# Editing a minibinder against Sulfurovum cytochrome C

The target was cytochrome C from Sulfurovum: MKKALLMSVLVSGALFAQPEHFQPDRMKNMADMETAMSTIQKGFLYDNINVVKNGVKDLKRTVKHTESFMKEGVGENKINNKMYAQKQAVAISNMADEISATFAKGDRYSAANNYLLILSKCLSCHQTIRSW

The starting design was a 74-residue minibinder: MRDFFRDMMMEFMLEFPRQLLAELLRRIKRRRHRRMIRELQRMVREAQRSVKRGEPDLDMIQEINREVFRLMAQ

In silico complex, binder last:
């Protein structure tokens, strides 16, 4: 009875401490990143630079936080994933800054195009890191 | 002899087909994800064309955003 209870606790503890334990933090960061992208889109729809700027700020923060999850090297290419993720985070942050700058100038084409390039970059990064 | 045969049959009948099935399923899953990514990239290019025409397809852009992050959550 006590030994069976102890083994159950150890098994549960191992599952809780494994990658699944860190997965909720990664999933929350991905949800926050999606929310940031949606906020930028709302800024476009309502022609509101402050909403756009807030979304860009949140996007840059969540993109940089994603680097932290890649430092441990999850998946098949641990070292490549860290270096690749760092390069992509910088690229996305630069594109996000360009959204704010071009939207402030009234250049909605460039702002929307940078938004779409960020989405394309997310797909490419995901494909590379997941080895798809 | 009986134990040897049983162990050999268990190894052959269970491990070999299980490894083959796992490899096939992994290849199918990988192909599905690649197709989804290619399709979304094509939709991004189509959305970019709508922006260049001066008529941004906002519904398509919202759909791309939703599907990208749904895929990234997997």
């Amino acid at each position: 009875m006590k030994k069976a209870l102890l083994m159950s606790v150890l098994v549960s503890g191992a599952l809780f401490a494994q990658p699944e334990h860190f997965q909720p933090d990664r999933m929350k960061n991905m949800a926050d990143m999606e929310t940031a992208m949606s906020t930028i889109q709302k800024g476009f729809l309502y022609d509101n630079i402050n909403v756009v700027k807030n979304g860009v700020k949140d996007l840059k923060r969540t993109v940089k936080h994603t680097e932290s999850f890649m430092k441990e090297g999850v998946g098949e290419n641990k070292i490549n994933n860290k270096m690749y993720a760092q390069k992509q985070a910088v690229a996305i942050s630069n594109m996000a800054d360009e959204i704010s700058a071009t939207f402030a100038k009234g250049d909605r084409y460039s702002a929307a195009n940078n938004y779409l390039l960020i989405l394309s970059k997310c797909l490419s990064c995901h494909q590379t890191i997941r080895s798809w | 002899m009986r134990d040897f045969f049983r162990d050999m049959m268990m190894e052959f009948m269970l491990e070999f087909p299980r490894q083959l099935l796992a490899e096939l399923l992994r290849r199918i899953k990988r192909r599905r994800h690649r197709r989804m990514i290619r399709e979304l990239q094509r939709m991004v290019r189509e959305a970019q064309r709508s922006v260049k025409r001066g008529e941004p397809d906002l519904d398509m852009i919202q759909e791309i955003n939703r599907e990208v992050f749904r895929l990234m959550a997997q």

The site was largely helical, with a hydrophobic stretch formed by target L116, L119 and L123, polar neighbours such as S120 and Q127, and W132 in the terminal loop. Binder helix 1 ran along target residues from W132 to Y109, while helix 2 also reached target M30, E34 and M37. All structures and binding outcomes here came from computation, not experiment.

## 1. Positions 33, 51, 52 and 74

Changing the binder from H to F at position 33, V to I at 51, K to P at 52 and Q to H at 74 made the modelled interaction far weaker than the start. The variant could not be placed reliably. Binder V51 and K52 had rested against target Y109, and proline may have distorted the helix there, though no edit was isolated.

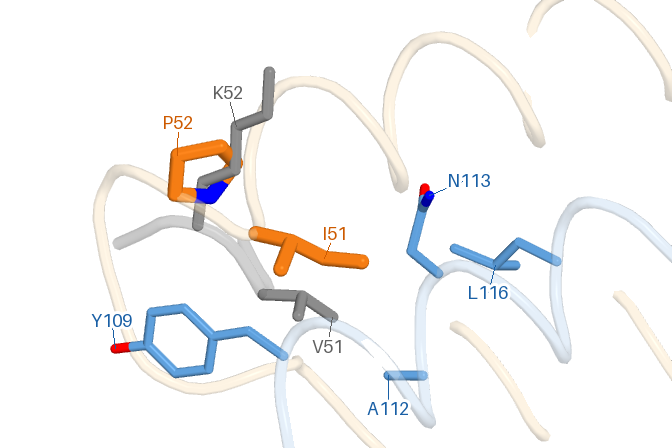
V to I at position 51 and K to P at 52, with old side chains gray, new ones orange, and target Y109, A112, N113 and L116 blue. Throughout, dashed lines are the polar contacts of just the one model drawn; the text counts only contacts that most of the models share.

## 2. Positions 33, 37, 52 and 74

A variant with H to T at position 33, I to L at 37, K to Q at 52 and Q to P at 74 scored far below the start. The original residues had touched target Y109, L123, Q127, R130 and W132. With no dependable pose for the variant, contacts could not explain the loss.

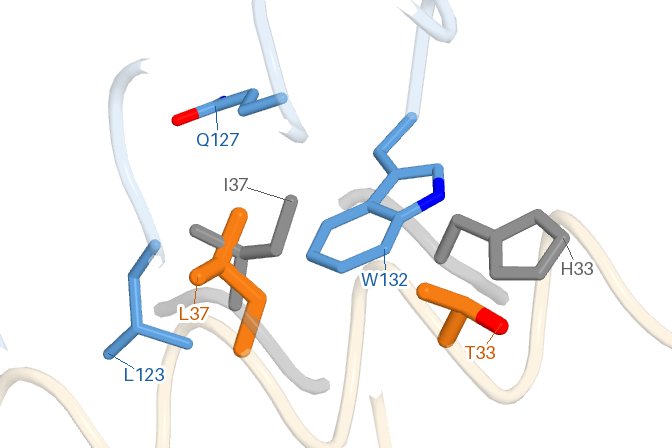
I to L at position 37 and H to T at 33, beside target L123, Q127 and W132.

## 3. Position 37

With I to N at position 37, the modelled interface improved, and this variant became the running best. Binder N37 kept isoleucine's contacts with target L123, Q127 and W132 and added hydrogen bonds to the backbone of L123 and W132. An amide can pair with backbone groups as a hydrocarbon cannot, which probably explained the gain. Binder R34 also reached target S131, and binder Q41 hydrogen-bonded to target Q127.

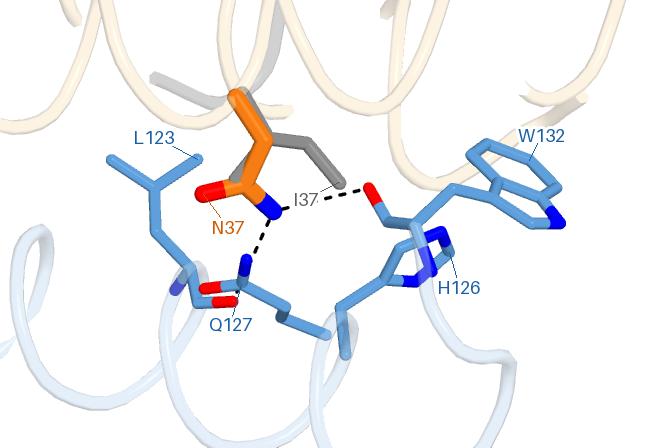
I to N at position 37 near target L123, Q127 and W132, with the old binder overlaid on the new pose.

## 4. Position 26

The edit R to K at position 26 scored level with the running best and was not kept. Neither side chain made lasting contact with the target, and both were positively charged.

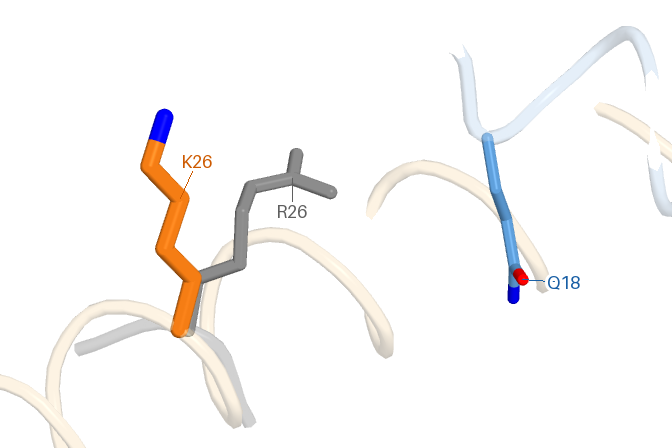
R to K at position 26, with target Q18.

## 5. Positions 4, 30, 44 and 62

After F to R at position 4, R to F at 30, V to L at 44 and Q to L at 62, the modelled interface deteriorated sharply. Binder L44 extended valine's contact with target L116 to L119 and S120, and binder F30 touched target S131 as well as W132. However, binder N65 lost a hydrogen bond to target S38. Broader contact did not guarantee improvement, and the cause remained unclear.

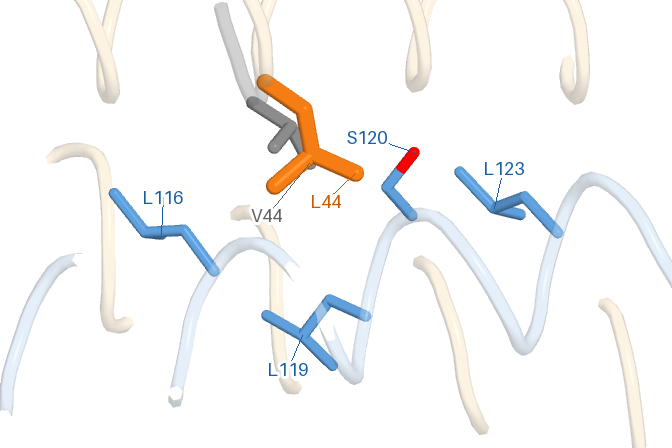
V to L at position 44, among target L116, L119, S120 and L123.

## 6. Positions 30, 48, 66 and 71

Combining R to Y at position 30, Q to M at 48, R to F at 66 and L to A at 71 left the modelled interaction much weaker. Binder position 30 shifted from target W132 to S131, while binder M48 added target L117 to its L116 contact. Binder A71 still touched target W132, but with a smaller side chain. Poorer cover of that tryptophan was one possible cause.

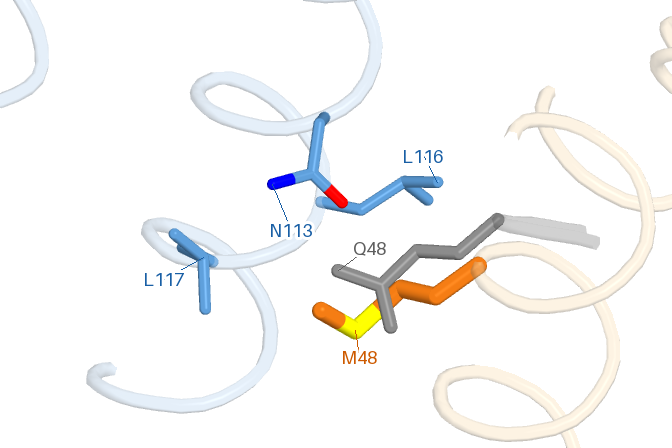
Q to M at position 48, near target N113, L116 and L117.

## 7. Position 73

Changing A to R at position 73 left the modelled interaction about as strong, so the running best stood. Alanine had only grazed target R26 and M27. Arginine lay against target M30, formed a salt bridge with E34 and made a backbone hydrogen bond to R26. The cost of ordering and desolvating a long, charged side chain may have offset these contacts.

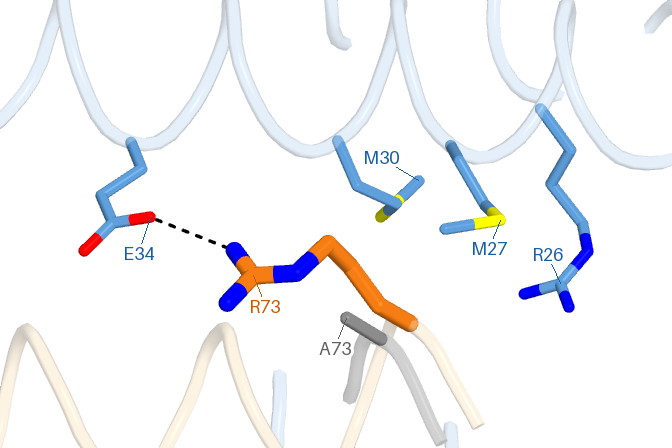
A to R at position 73, with target R26, M27, M30 and E34.

## 8. Position 33

The variant with H to F at position 33 scored much like the running best and was set aside. Either ring lay against target W132, although hydrogen bonds from binder N65 to target S38 and binder M72 to target R26 disappeared. This edit was therefore unlikely to explain variant 1 alone, though the background differed.

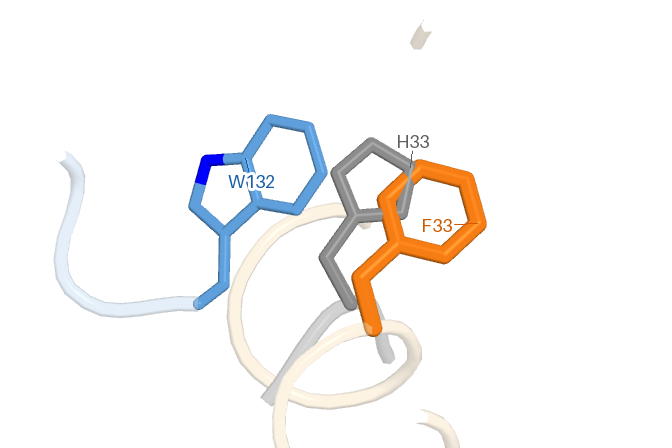
H to F at position 33, beside target W132.

## 9. Positions 15, 30, 34 and 69

Together, E to Y at position 15, R to Q at 30, R to M at 34 and F to K at 69 scored far below the running best. No trustworthy pose emerged. Binder R30 and R34 had touched target W132, and binder F69 had nestled against target M33, E34 and M37. Lysine plausibly suited those methionines poorly, but the other edits may have contributed.

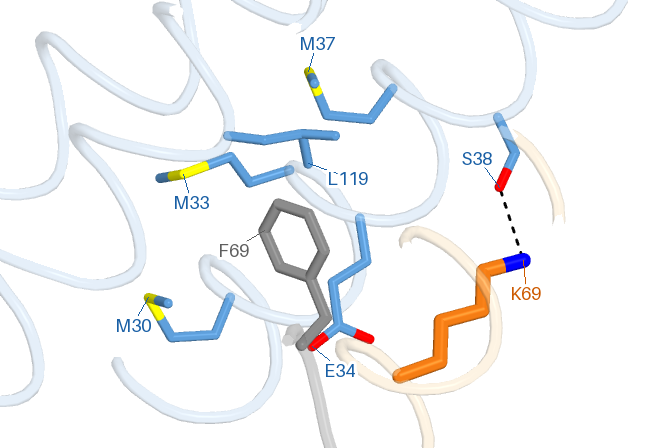
F to K at position 69, facing target M30, M33, E34 and M37.

## 10. Positions 26, 34 and 71

With R to Q at position 26, R to Y at 34 and L to I at 71, the modelled interface deteriorated. Binder position 34 traded target S131 for Q127, positions 34 and 71 both kept touching target W132, and position 26 stayed off the interface. These modest shifts offered no clear explanation.

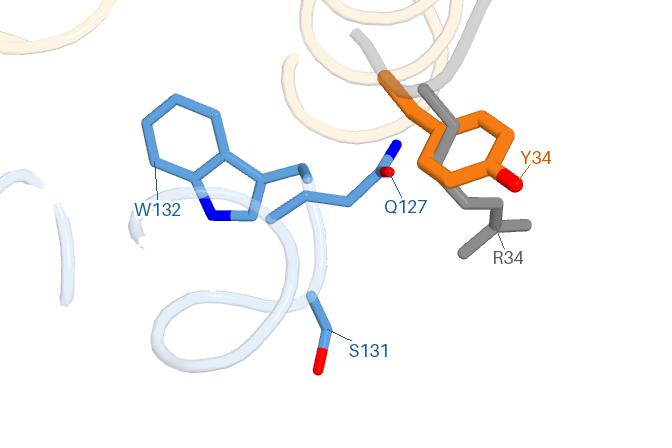
R to Y at position 34, near target Q127, S131 and W132.

## 11. Position 40

The single edit L to V at position 40 made the modelled interaction far weaker. Valine still touched target L123, but its neighbours rearranged. Binder Q41 lost target L123 and Q127 while gaining hydrogen bonds to S120, binder N37 gained one to target Q127, and binder R34 left target S131. Shorter and less favourable in helices, valine may have supported this region less well.

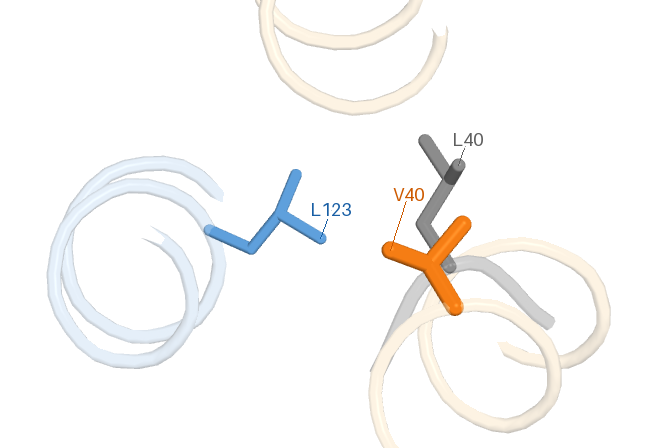
L to V at position 40, against target L123.

## 12. Positions 28, 44 and 65

The edits I to V at position 28, V to I at 44 and N to R at 65 improved the modelled interface, and all were carried forward. Binder R65 exchanged hydrogen bonds to target S38 and Y115 for a salt bridge with E34 and contacts with M37, S38 and L119. Its long stem and charged tip seemed suited to that mixed surface. Binder I44 reached beyond target L116 to L119 and S120, as leucine had in variant 5, and binder V28 stayed off the interface. No edit could take sole credit.

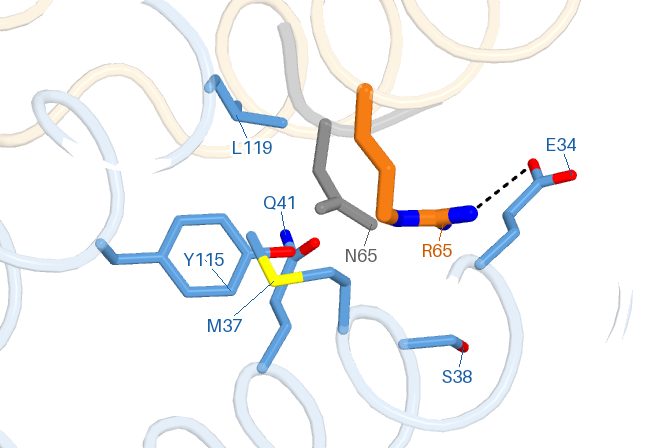
N to R at position 65, among target E34, M37, S38, Y115 and L119.

## 13. Positions 40, 68 and 71

A variant carrying L to Y at position 40, V to Y at 68 and L to H at 71 scored far below the new running best. Its placement was uncertain. Binder L40 and V68 had both met target L123, so bulky tyrosines may have overcrowded that spot.

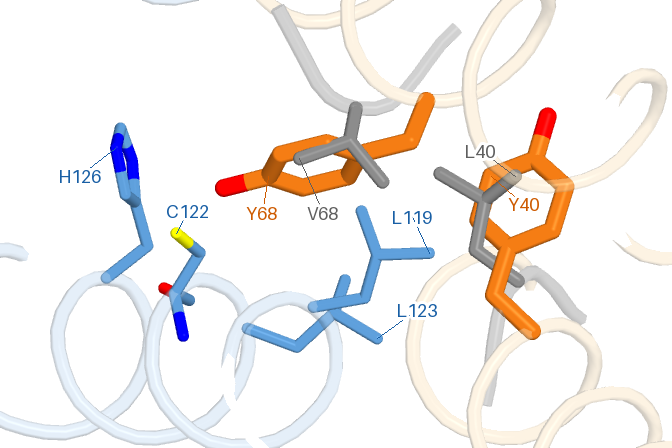
V to Y at position 68 and L to Y at 40, with target L119, C122, L123 and H126.

## 14. Positions 40, 44 and 72

Following L to I at position 40, I to M at 44 and M to Y at 72, the modelled interface deteriorated severely. No reliable arrangement was found. Binder L40 and I44 had covered the target's leucine stretch, and binder M72 had fitted against target M30, C122 and H126. A rigid tyrosine might have fitted badly, and isoleucine at 40 shared the beta-branching of valine in variant 11.

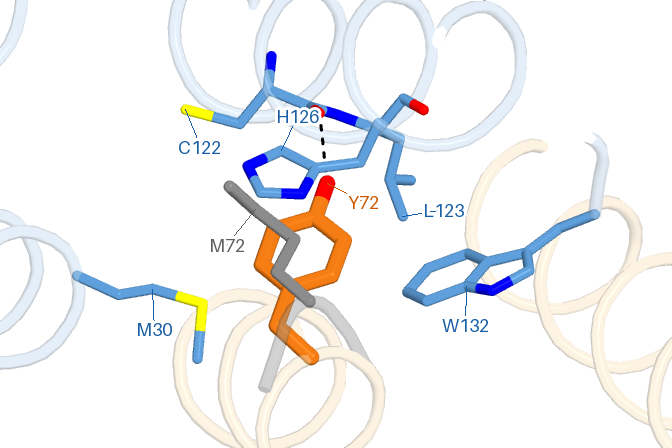
M to Y at position 72, near target M30, C122 and H126.

## 15. Positions 29, 56, 62 and 73

With K to M at position 29, P to I at 56, Q to E at 62 and A to R at 73, the modelled interaction got stronger, and all entered the running best. In the binder's loop, I56 spread from target Y109 to R108 and A112, while nearby binder L58 gained target F44. Binder E62 settled against target Q41, and binder M29 made no lasting contact. Binder R73 touched target M27 and M30 and formed a salt bridge with E34. Since that edit had been neutral in variant 7, the gain probably depended on the other edits or the changed background.

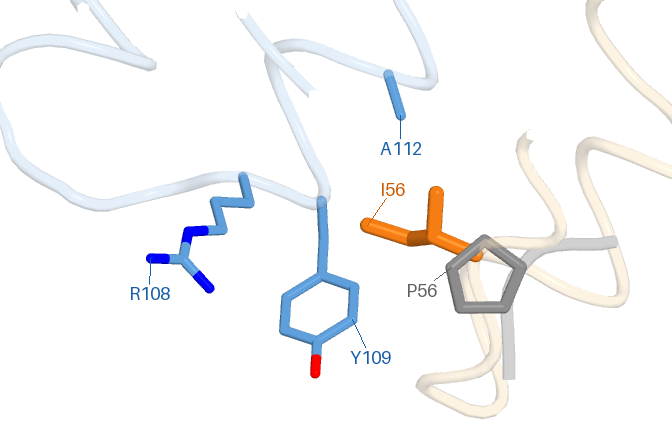
P to I at position 56, beside target R108, Y109 and A112.

## 16. Position 16

Changing F to L at position 16 left the modelled interface essentially unchanged, and the edit was dropped. Neither residue engaged the target consistently.

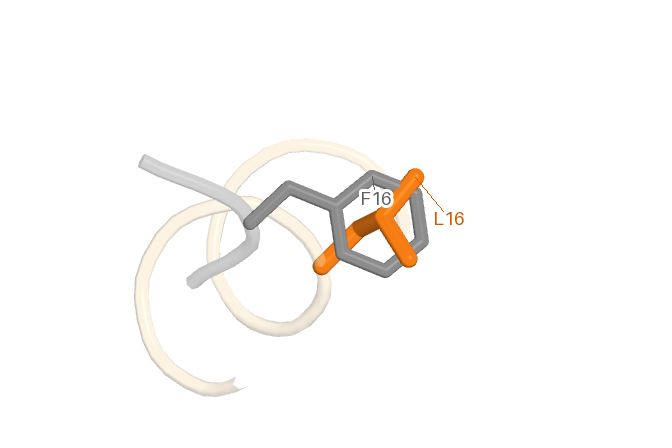
F to L at position 16, with no target residue near enough to draw.

## 17. Positions 37, 47 and 69

The combination of N to H at position 37, A to G at 47 and F to D at 69 scored below the running best. Binder H37 lacked asparagine's hydrogen bonds to target L123 and Q127, and binder G47 scarcely reached target L116. Binder D69 gave up target M30, M33 and M37 and put negative charge beside target E34, whose salt bridge with binder R65 vanished. Any of these could have contributed.

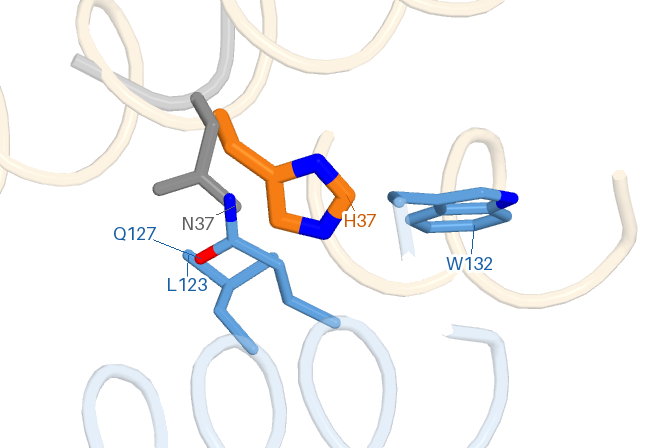
N to H at position 37 near target L123, Q127 and W132, with the old binder overlaid on the new pose.

## The final design and what the target wants

Variant 15, which retained the edits of variants 3 and 12, was the overall best. It scored far above the start and had a confidently predicted interface.

Its sequence was: MRDFFRDMMMEFMLEFPRQLLAELLRRVMRRRHRRMNRELQRMIREAQRSVKRGEIDLDMIEEIRREVFRLMRQ

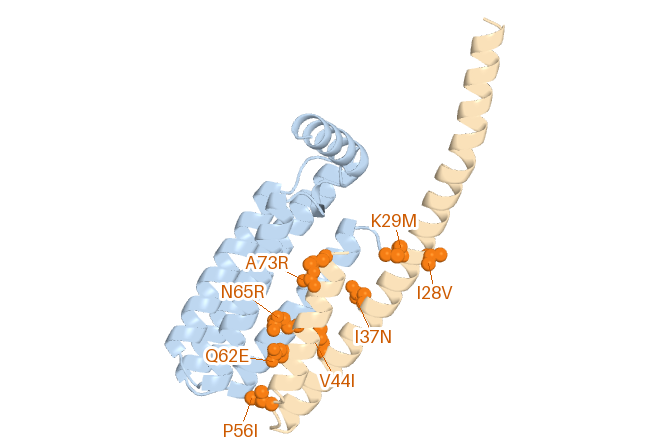
The final complex, with the target pale blue, the binder pale orange and side chains that differ from the start as orange spheres.

The predictions favored aliphatic side chains at binder positions 40, 44, 47, 61 and 68, covering target L116, L119 and L123. Alongside them, binder amides N37, Q41 and Q48 supplied hydrogen bonds, and binder R30, H33 and R34 surrounded target W132. Leucine at 40 and asparagine at 37 had the clearest support, coming from single edits.

Less certainly, because the edits came in groups, the predictions favored binder F69 against the target's methionines, R65 near target E34, I56 beside target Y109 and M72 against target C122 and H126. They argued against valine at 40 and, more tentatively, against bulky rings at 40, 68 or 72, charge at 69, and proline or glycine in the contacting part of helix 1.